# Minibinder mutants against a DUF4240 domain-containing protein

A tyrosine flanked by acidic side chains marked the binding site on the target, a DUF4240 domain-containing protein from Methanosarcinaceae. Against it lay the second helix of a three-helix, 63-residue minibinder. All structures and binding effects described here, however plausible, were computed rather than measured.

Target sequence: MSDKMMRGSRENLMSEDKFWEIIELSKADDPQDQLDNLVEQLSAMTADDIFGFDYQLDKHLEMSYNSDLWAAAYIVCGGCSDDAFDYFRAWLVSKGRDVFEKALENPDSLLDVFEAMDDADFPENEEILYATLDAYDEATGKEDFYDVLDTFEDNFQIVEIELTWDEDDPKTLAAVCPNLFERYYDDPL

Starting binder: MATLPEIYRIVNELLPRAVERLGIDPSKKEIDRLVKIGRLRLRRAGVTPESLFASITDWRRRR

Structure prediction before any mutation:
Amino acid sequence: MSDKMMRGSRENLMSEDKFWEIIELSKADDPQDQLDNLVEQLSAMTADDIFGFDYQLDKHLEMSYNSDLWAAAYIVCGGCSDDAFDYFRAWLVSKGRDVFEKALENPDSLLDVFEAMDDADFPENEEILYATLDAYDEATGKEDFYDVLDTFEDNFQIVEIELTWDEDDPKTLAAVCPNLFERYYDDPL
Amino acid sequence: MATLPEIYRIVNELLPRAVERLGIDPSKKEIDRLVKIGRLRLRRAGVTPESLFASITDWRRRR
């Protein structure tokens, strides 16, 4: 008995290029201004566009859920819980495609990004995670984001992670991110 | 190991009830944000309902 219309996957609702274009256009000196720009852009789009952006966001959050990036976050943030790592990865997405892809290849590439940061800034941005929720409600005048989201097929998988480093053995962190370790381990942000 | 449909049921249905048991009266917007976090976290191997419910305390302190 089919009680719900299944709409297929969200993976084709927005291209990766369009996702990164939206991120790039959102950029501002202040993280709150970037968030405001992002929500404004998304709220001017269709509901399907917003679901497509949400898919791309979740996809990139899952791509960045790996041991090497967690070591980088641990080093520069002076420790990094599961919660903090979610916010770090959302921040990483907000820095744009080039920064994101280079960090995936080698998290030590983030040294230049961290050294350029204002003293008041920190590499965690929880509010990016909620941008699509806020934009959806504004664009549609409704509050049914998850009711509609659940009509799509979900092609995400349960992700396994195996840490290659041990927080109790600093040499294992230095092996992953030697330049970040040298700069930040004893003097985190 | 939980399946994705089970994960969505936990997040959509049980997490709001857990928040109510803590005496928190969140808005719909606040519930939707918690659901976003819960759906993200429960797709990870090794995340349990107990660790998800710990995030409710963090959400409350930040809100």

Each mutant was built on, and compared with, the best design so far, called the incumbent.

## Around the target's C-terminal loop

I7R replaced a helix 1 isoleucine that grazed target I158. Predicted binding under I7R was impaired. The arginine found no stable partner, the binder shifted, and its R43 and A45 lost their backbone hydrogen bonds to target V159, which probably contributed.

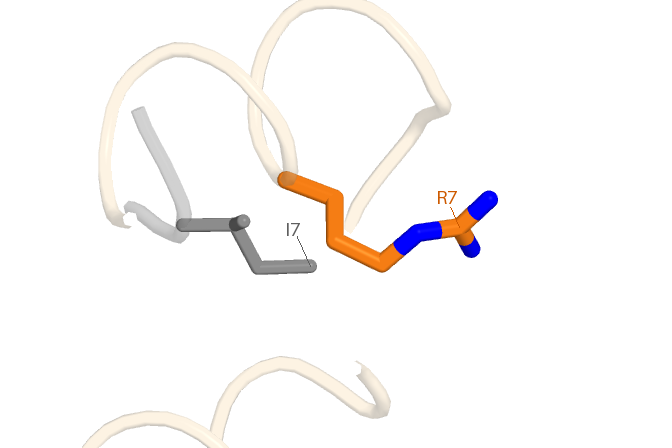
I7R, with the old binder overlaid on the new pose: old side chain gray, new one orange, and no target residue (blue in other close-ups) near enough to draw. Only one of the repeated predictions is pictured each time, with dashes for its possible hydrogen bonds; the text follows the consensus of the predictions, so the two can differ.

I7R+L15I paired the same mutation near target I158 with one at a helix 1 leucine that had no steady target contact. On this prediction, the pair would make binding stronger, and it became the incumbent. Binder R7 and L4 now packed against target I158, and binder W59 hydrogen-bonded to target E126. I15 stayed off the interface, so it may have accommodated R7 by adjusting the binder's internal packing.

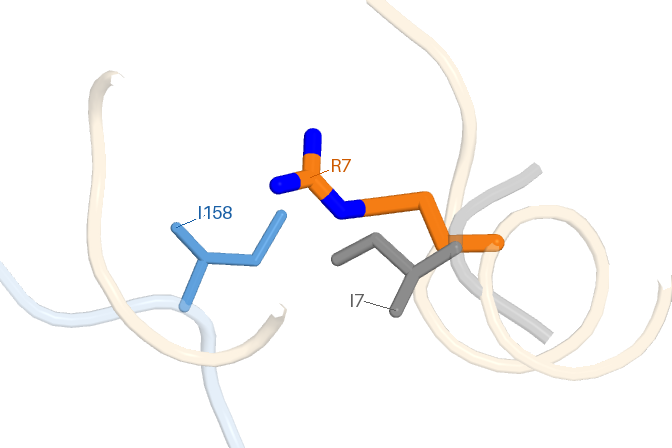
I7R in the double mutant, with target I158.

A45Q altered the loop after helix 2, where alanine lay against target E160 and paired backbones with target V159. Our model suggested that A45Q left recognition of the target about the same, and it was not kept. Glutamine retained both interactions, consistent with a contact made largely through the main chain.

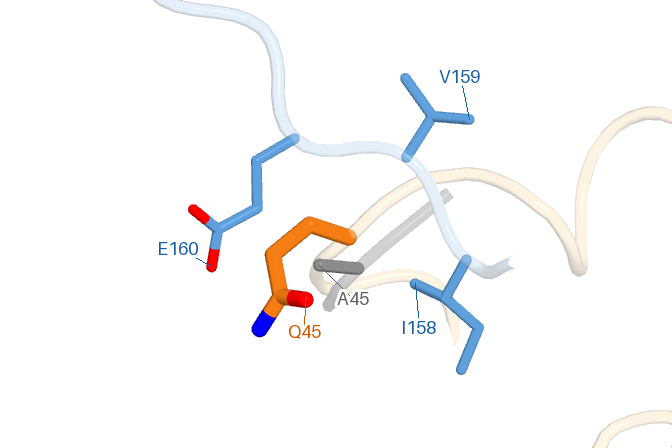
A45Q with target I158, V159 and E160.

R44F removed a neighboring arginine that touched target Y65 and V159, hydrogen-bonded to Y65 and formed a salt bridge with E62. Modelled binding under R44F was impaired. Phenylalanine packed on the same residues but could not pair with the acid, and binder A45 lost its backbone bond to the target. Packing apparently did not replace those polar contacts.

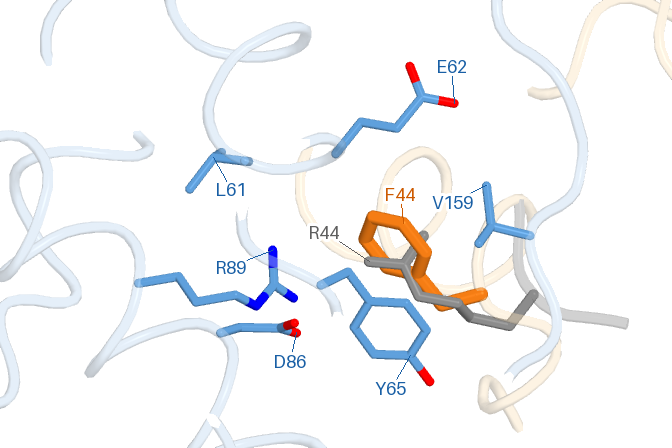
R44F with nearby target residues, including E62, Y65 and V159.

## Helix 2 and the acidic face

K28E reversed the charge of a lysine early in helix 2 that rested on target E143 and hydrogen-bonded to its backbone. On this prediction, K28E would make binding far weaker. The mutant could not be placed reliably on the target, possibly because the new carboxylate was repelled by the acidic surface.

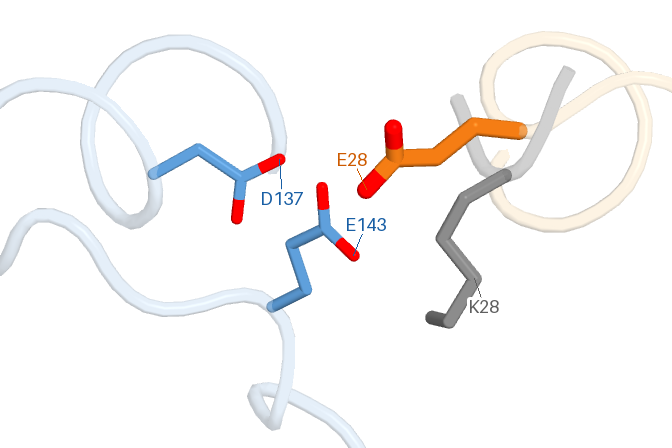
K28E overlaid on the incumbent's pose, with target D137 and E143.

R33V replaced an arginine that lay on target Y130 and formed salt bridges with target E127 and D134. Our model suggested that R33V severely hindered recognition. Valine still reached Y130, but the binder shifted and helix 1 lost its packing on target F156 and I158. The salt bridges had probably helped to position the binder.

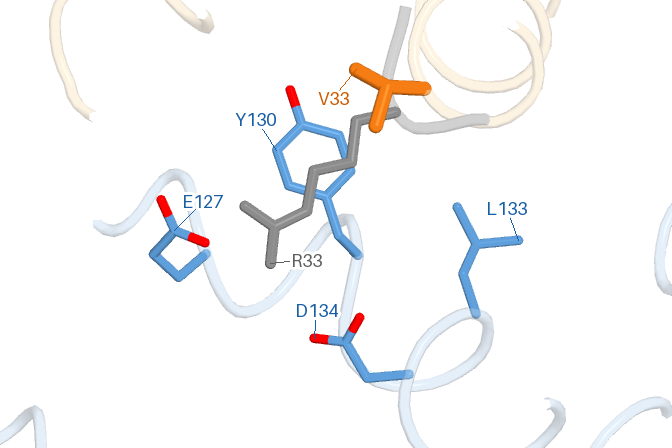
R33V with target E127, Y130, L133 and D134.

K29I removed a lysine paired with target D134. Predicted binding under K29I was greatly impaired. No dependable arrangement of the complex emerged, leaving the cause uncertain, although trading a positive charge for a hydrophobic group may have suited this acidic patch poorly.

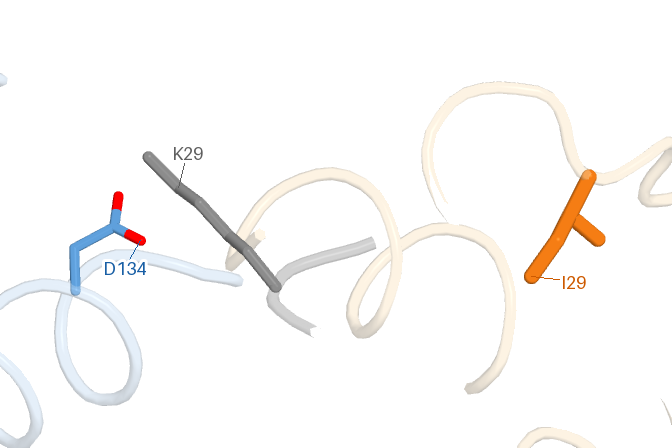
K29I overlaid on the incumbent's pose, with target D134.

K36A shortened a mid-helix lysine that formed salt bridges with target D54 and D58 and also contacted target Y130 and Y146. On this prediction, K36A would make binding weaker. Alanine kept the tyrosine contacts, but the salt bridges vanished and the binder moved, suggesting that the long, charged side chain had served as an anchor.

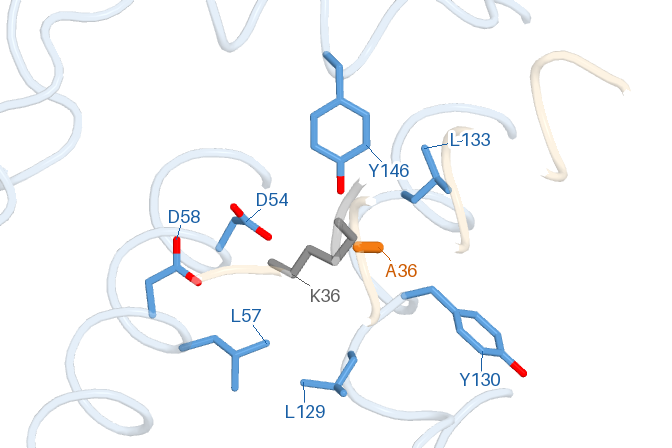
K36A with surrounding target residues, including D54, D58, Y130 and Y146.

## The end of helix 2 and beyond

R44G+D58E removed the loop arginine that contacted target E62, Y65 and V159, and lengthened a helix 3 aspartate that had no stable partner on the target. Our model suggested that the pair hindered recognition. G44 only brushed target E160, and binder E58 remained unengaged. Loss of the arginine was the likelier cause, given R44F, but the two mutations were not separated.

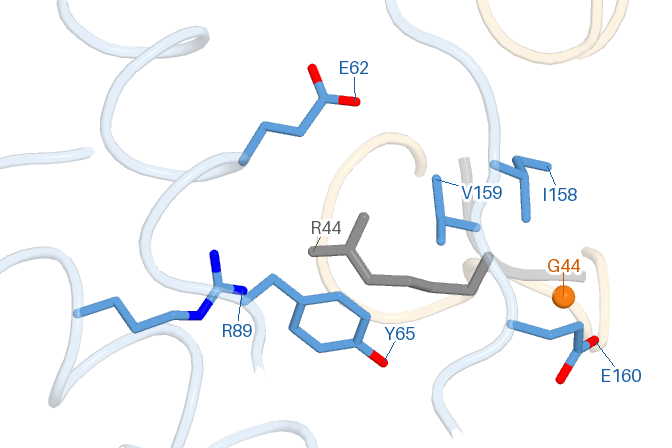
R44G with nearby target residues, including E62, Y65, V159 and E160.

L42A trimmed a leucine late in helix 2 that made only glancing contact with target I158. Computed binding under L42A was greatly improved, and the incumbent became I7R+L15I+L42A. Alanine made no lasting target contact. Elsewhere, binder K36 gained packing on target L129, while binder Y8 lost its hydrogen bond to target D154. A smaller side chain may have let the helix settle better, but the contacts did not explain so large a gain.

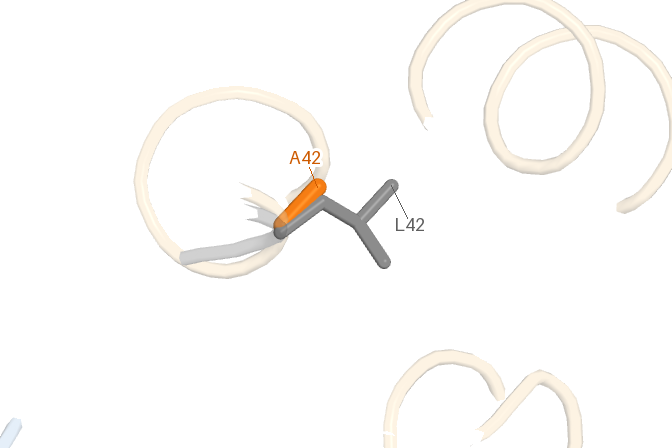
L42A, with no target residue close enough to draw.

## Around target Y130 and Y146

D32Y replaced a helix 2 aspartate that leaned on target Y146, close to the like charge of target D137. On this prediction, D32Y would make binding little different, and it was not carried forward. Tyrosine packed on target L133, E143 and Y146 and hydrogen-bonded to the backbone of E143 and D144. Binder K28 lost its own bond to E143, perhaps cancelling the benefit.

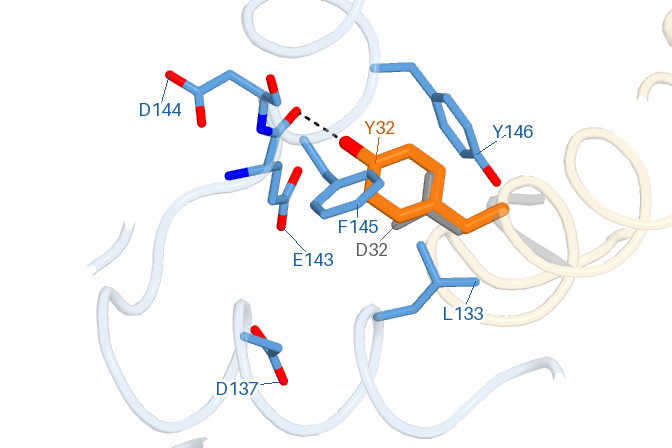
D32Y with surrounding target residues, including L133, D137, E143 and Y146.

I37P changed a helix 2 isoleucine that rested against target Y130. Our model suggested that I37P strongly hindered recognition. Proline still touched Y130, but the binder shifted and helix 1 lost contacts with the target's loop. Lacking a backbone amide hydrogen, proline probably distorted the main binding helix.

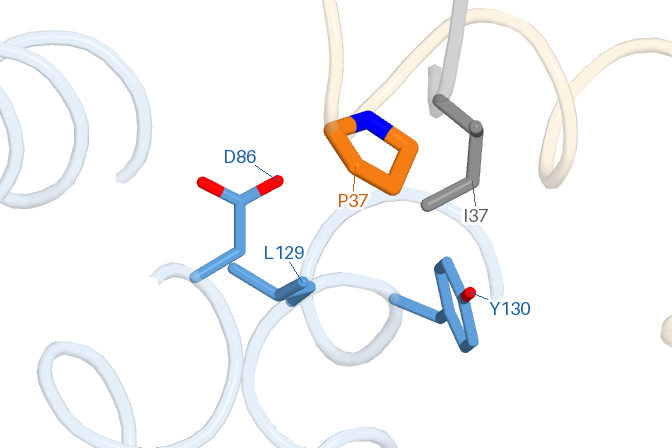
I37P with target D86, L129 and Y130.

N12Y enlarged a helix 1 asparagine that only just reached target D150. Predicted binding under N12Y was essentially preserved, and the incumbent stood. Tyrosine packed against D150 and hydrogen-bonded to it, but such a bond at the rim may have offered little advantage over bonding to water.

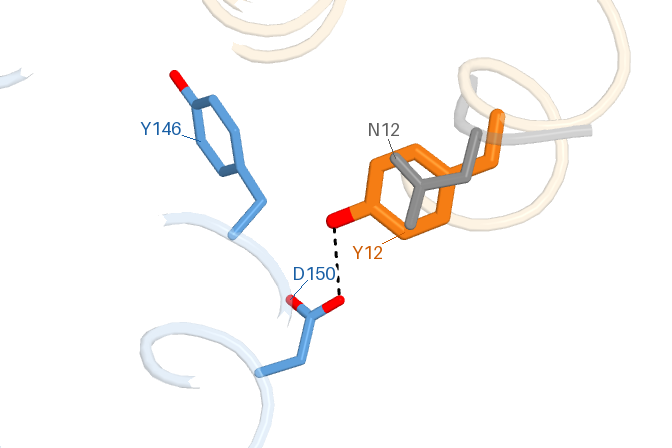
N12Y with target Y146 and D150.

## Helix 3

R62K exchanged an arginine that formed a salt bridge with target D83. On this prediction, R62K would leave binding about the same, and it was not retained. Lysine made the same bridge, suggesting that either positive side chain sufficed.

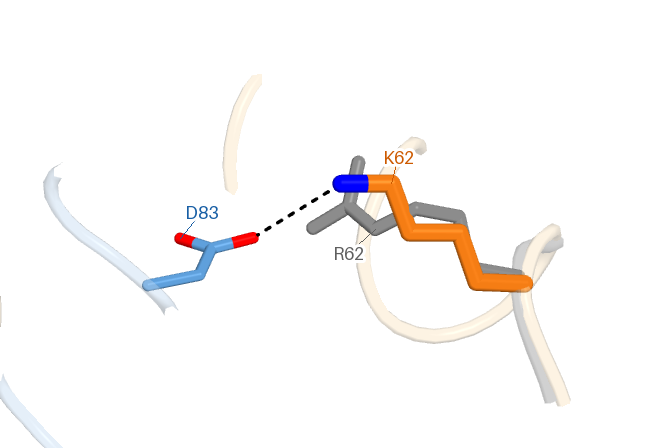
R62K with target D83.

R60L replaced an arginine with no persistent target contact. Our model suggested that R60L enhanced recognition, and the mutant became the incumbent. Leucine also stayed clear of the target, but binder I37, L40 and R41 gained packing on target D86, L61 and D83, respectively. Binder I37 left target Y130, and binder K29 lost its bridge to target D134, so that bridge appeared dispensable. The effect was presumably indirect, perhaps through altered packing between the binder's helices.

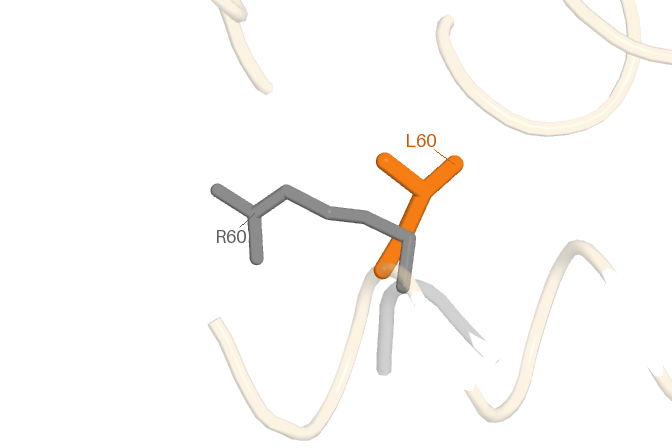
R60L, with no target residue close enough to draw.

## The interface as a whole

The best design was I7R+L15I+L42A+R60L. Its interface was modelled with confidence, and its predicted binding was far better than that of the starting binder.

Final binder: MATLPERYRIVNELIPRAVERLGIDPSKKEIDRLVKIGRLRARRAGVTPESLFASITDWLRRR

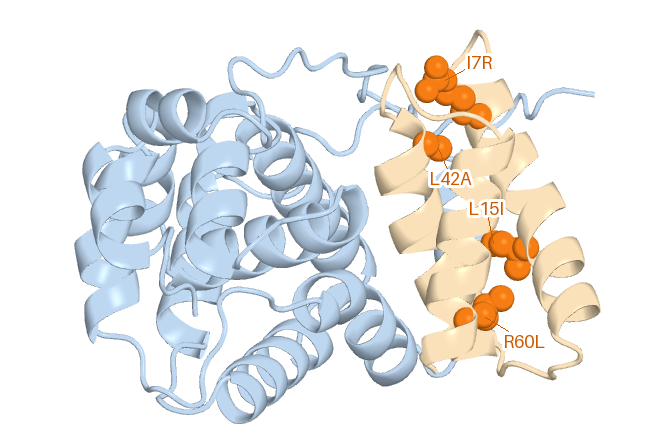
The final complex, with the target pale blue, the binder pale orange and the side chains that differ from the start as orange spheres.

The predictions favored a positively charged helix 2 laid across the target's acids and tyrosines. They called for long, basic side chains at binder K28 (by target E143), R33 (by Y130 and D134) and K36 (by D54 and D58), as well as at binder K29 and the loop residue R44. Binder R39, R41 and R43 added further salt bridges, although these positions were not mutated.

At the target's C-terminal loop, the favored design placed the binder's hydrophobic L4 on target F156 and I158, and paired the backbone of binder R43 and A45 with target V159. Binder R7 was favored only alongside I15. Positions 12, 32, 45 and 62 of the binder tolerated the mutations tried, while the predicted gains involved residues outside direct contact: isoleucine at 15, a small alanine at 42 and leucine at 60. The predictions argued against removing or reversing the basic charges facing the target, and against proline within helix 2.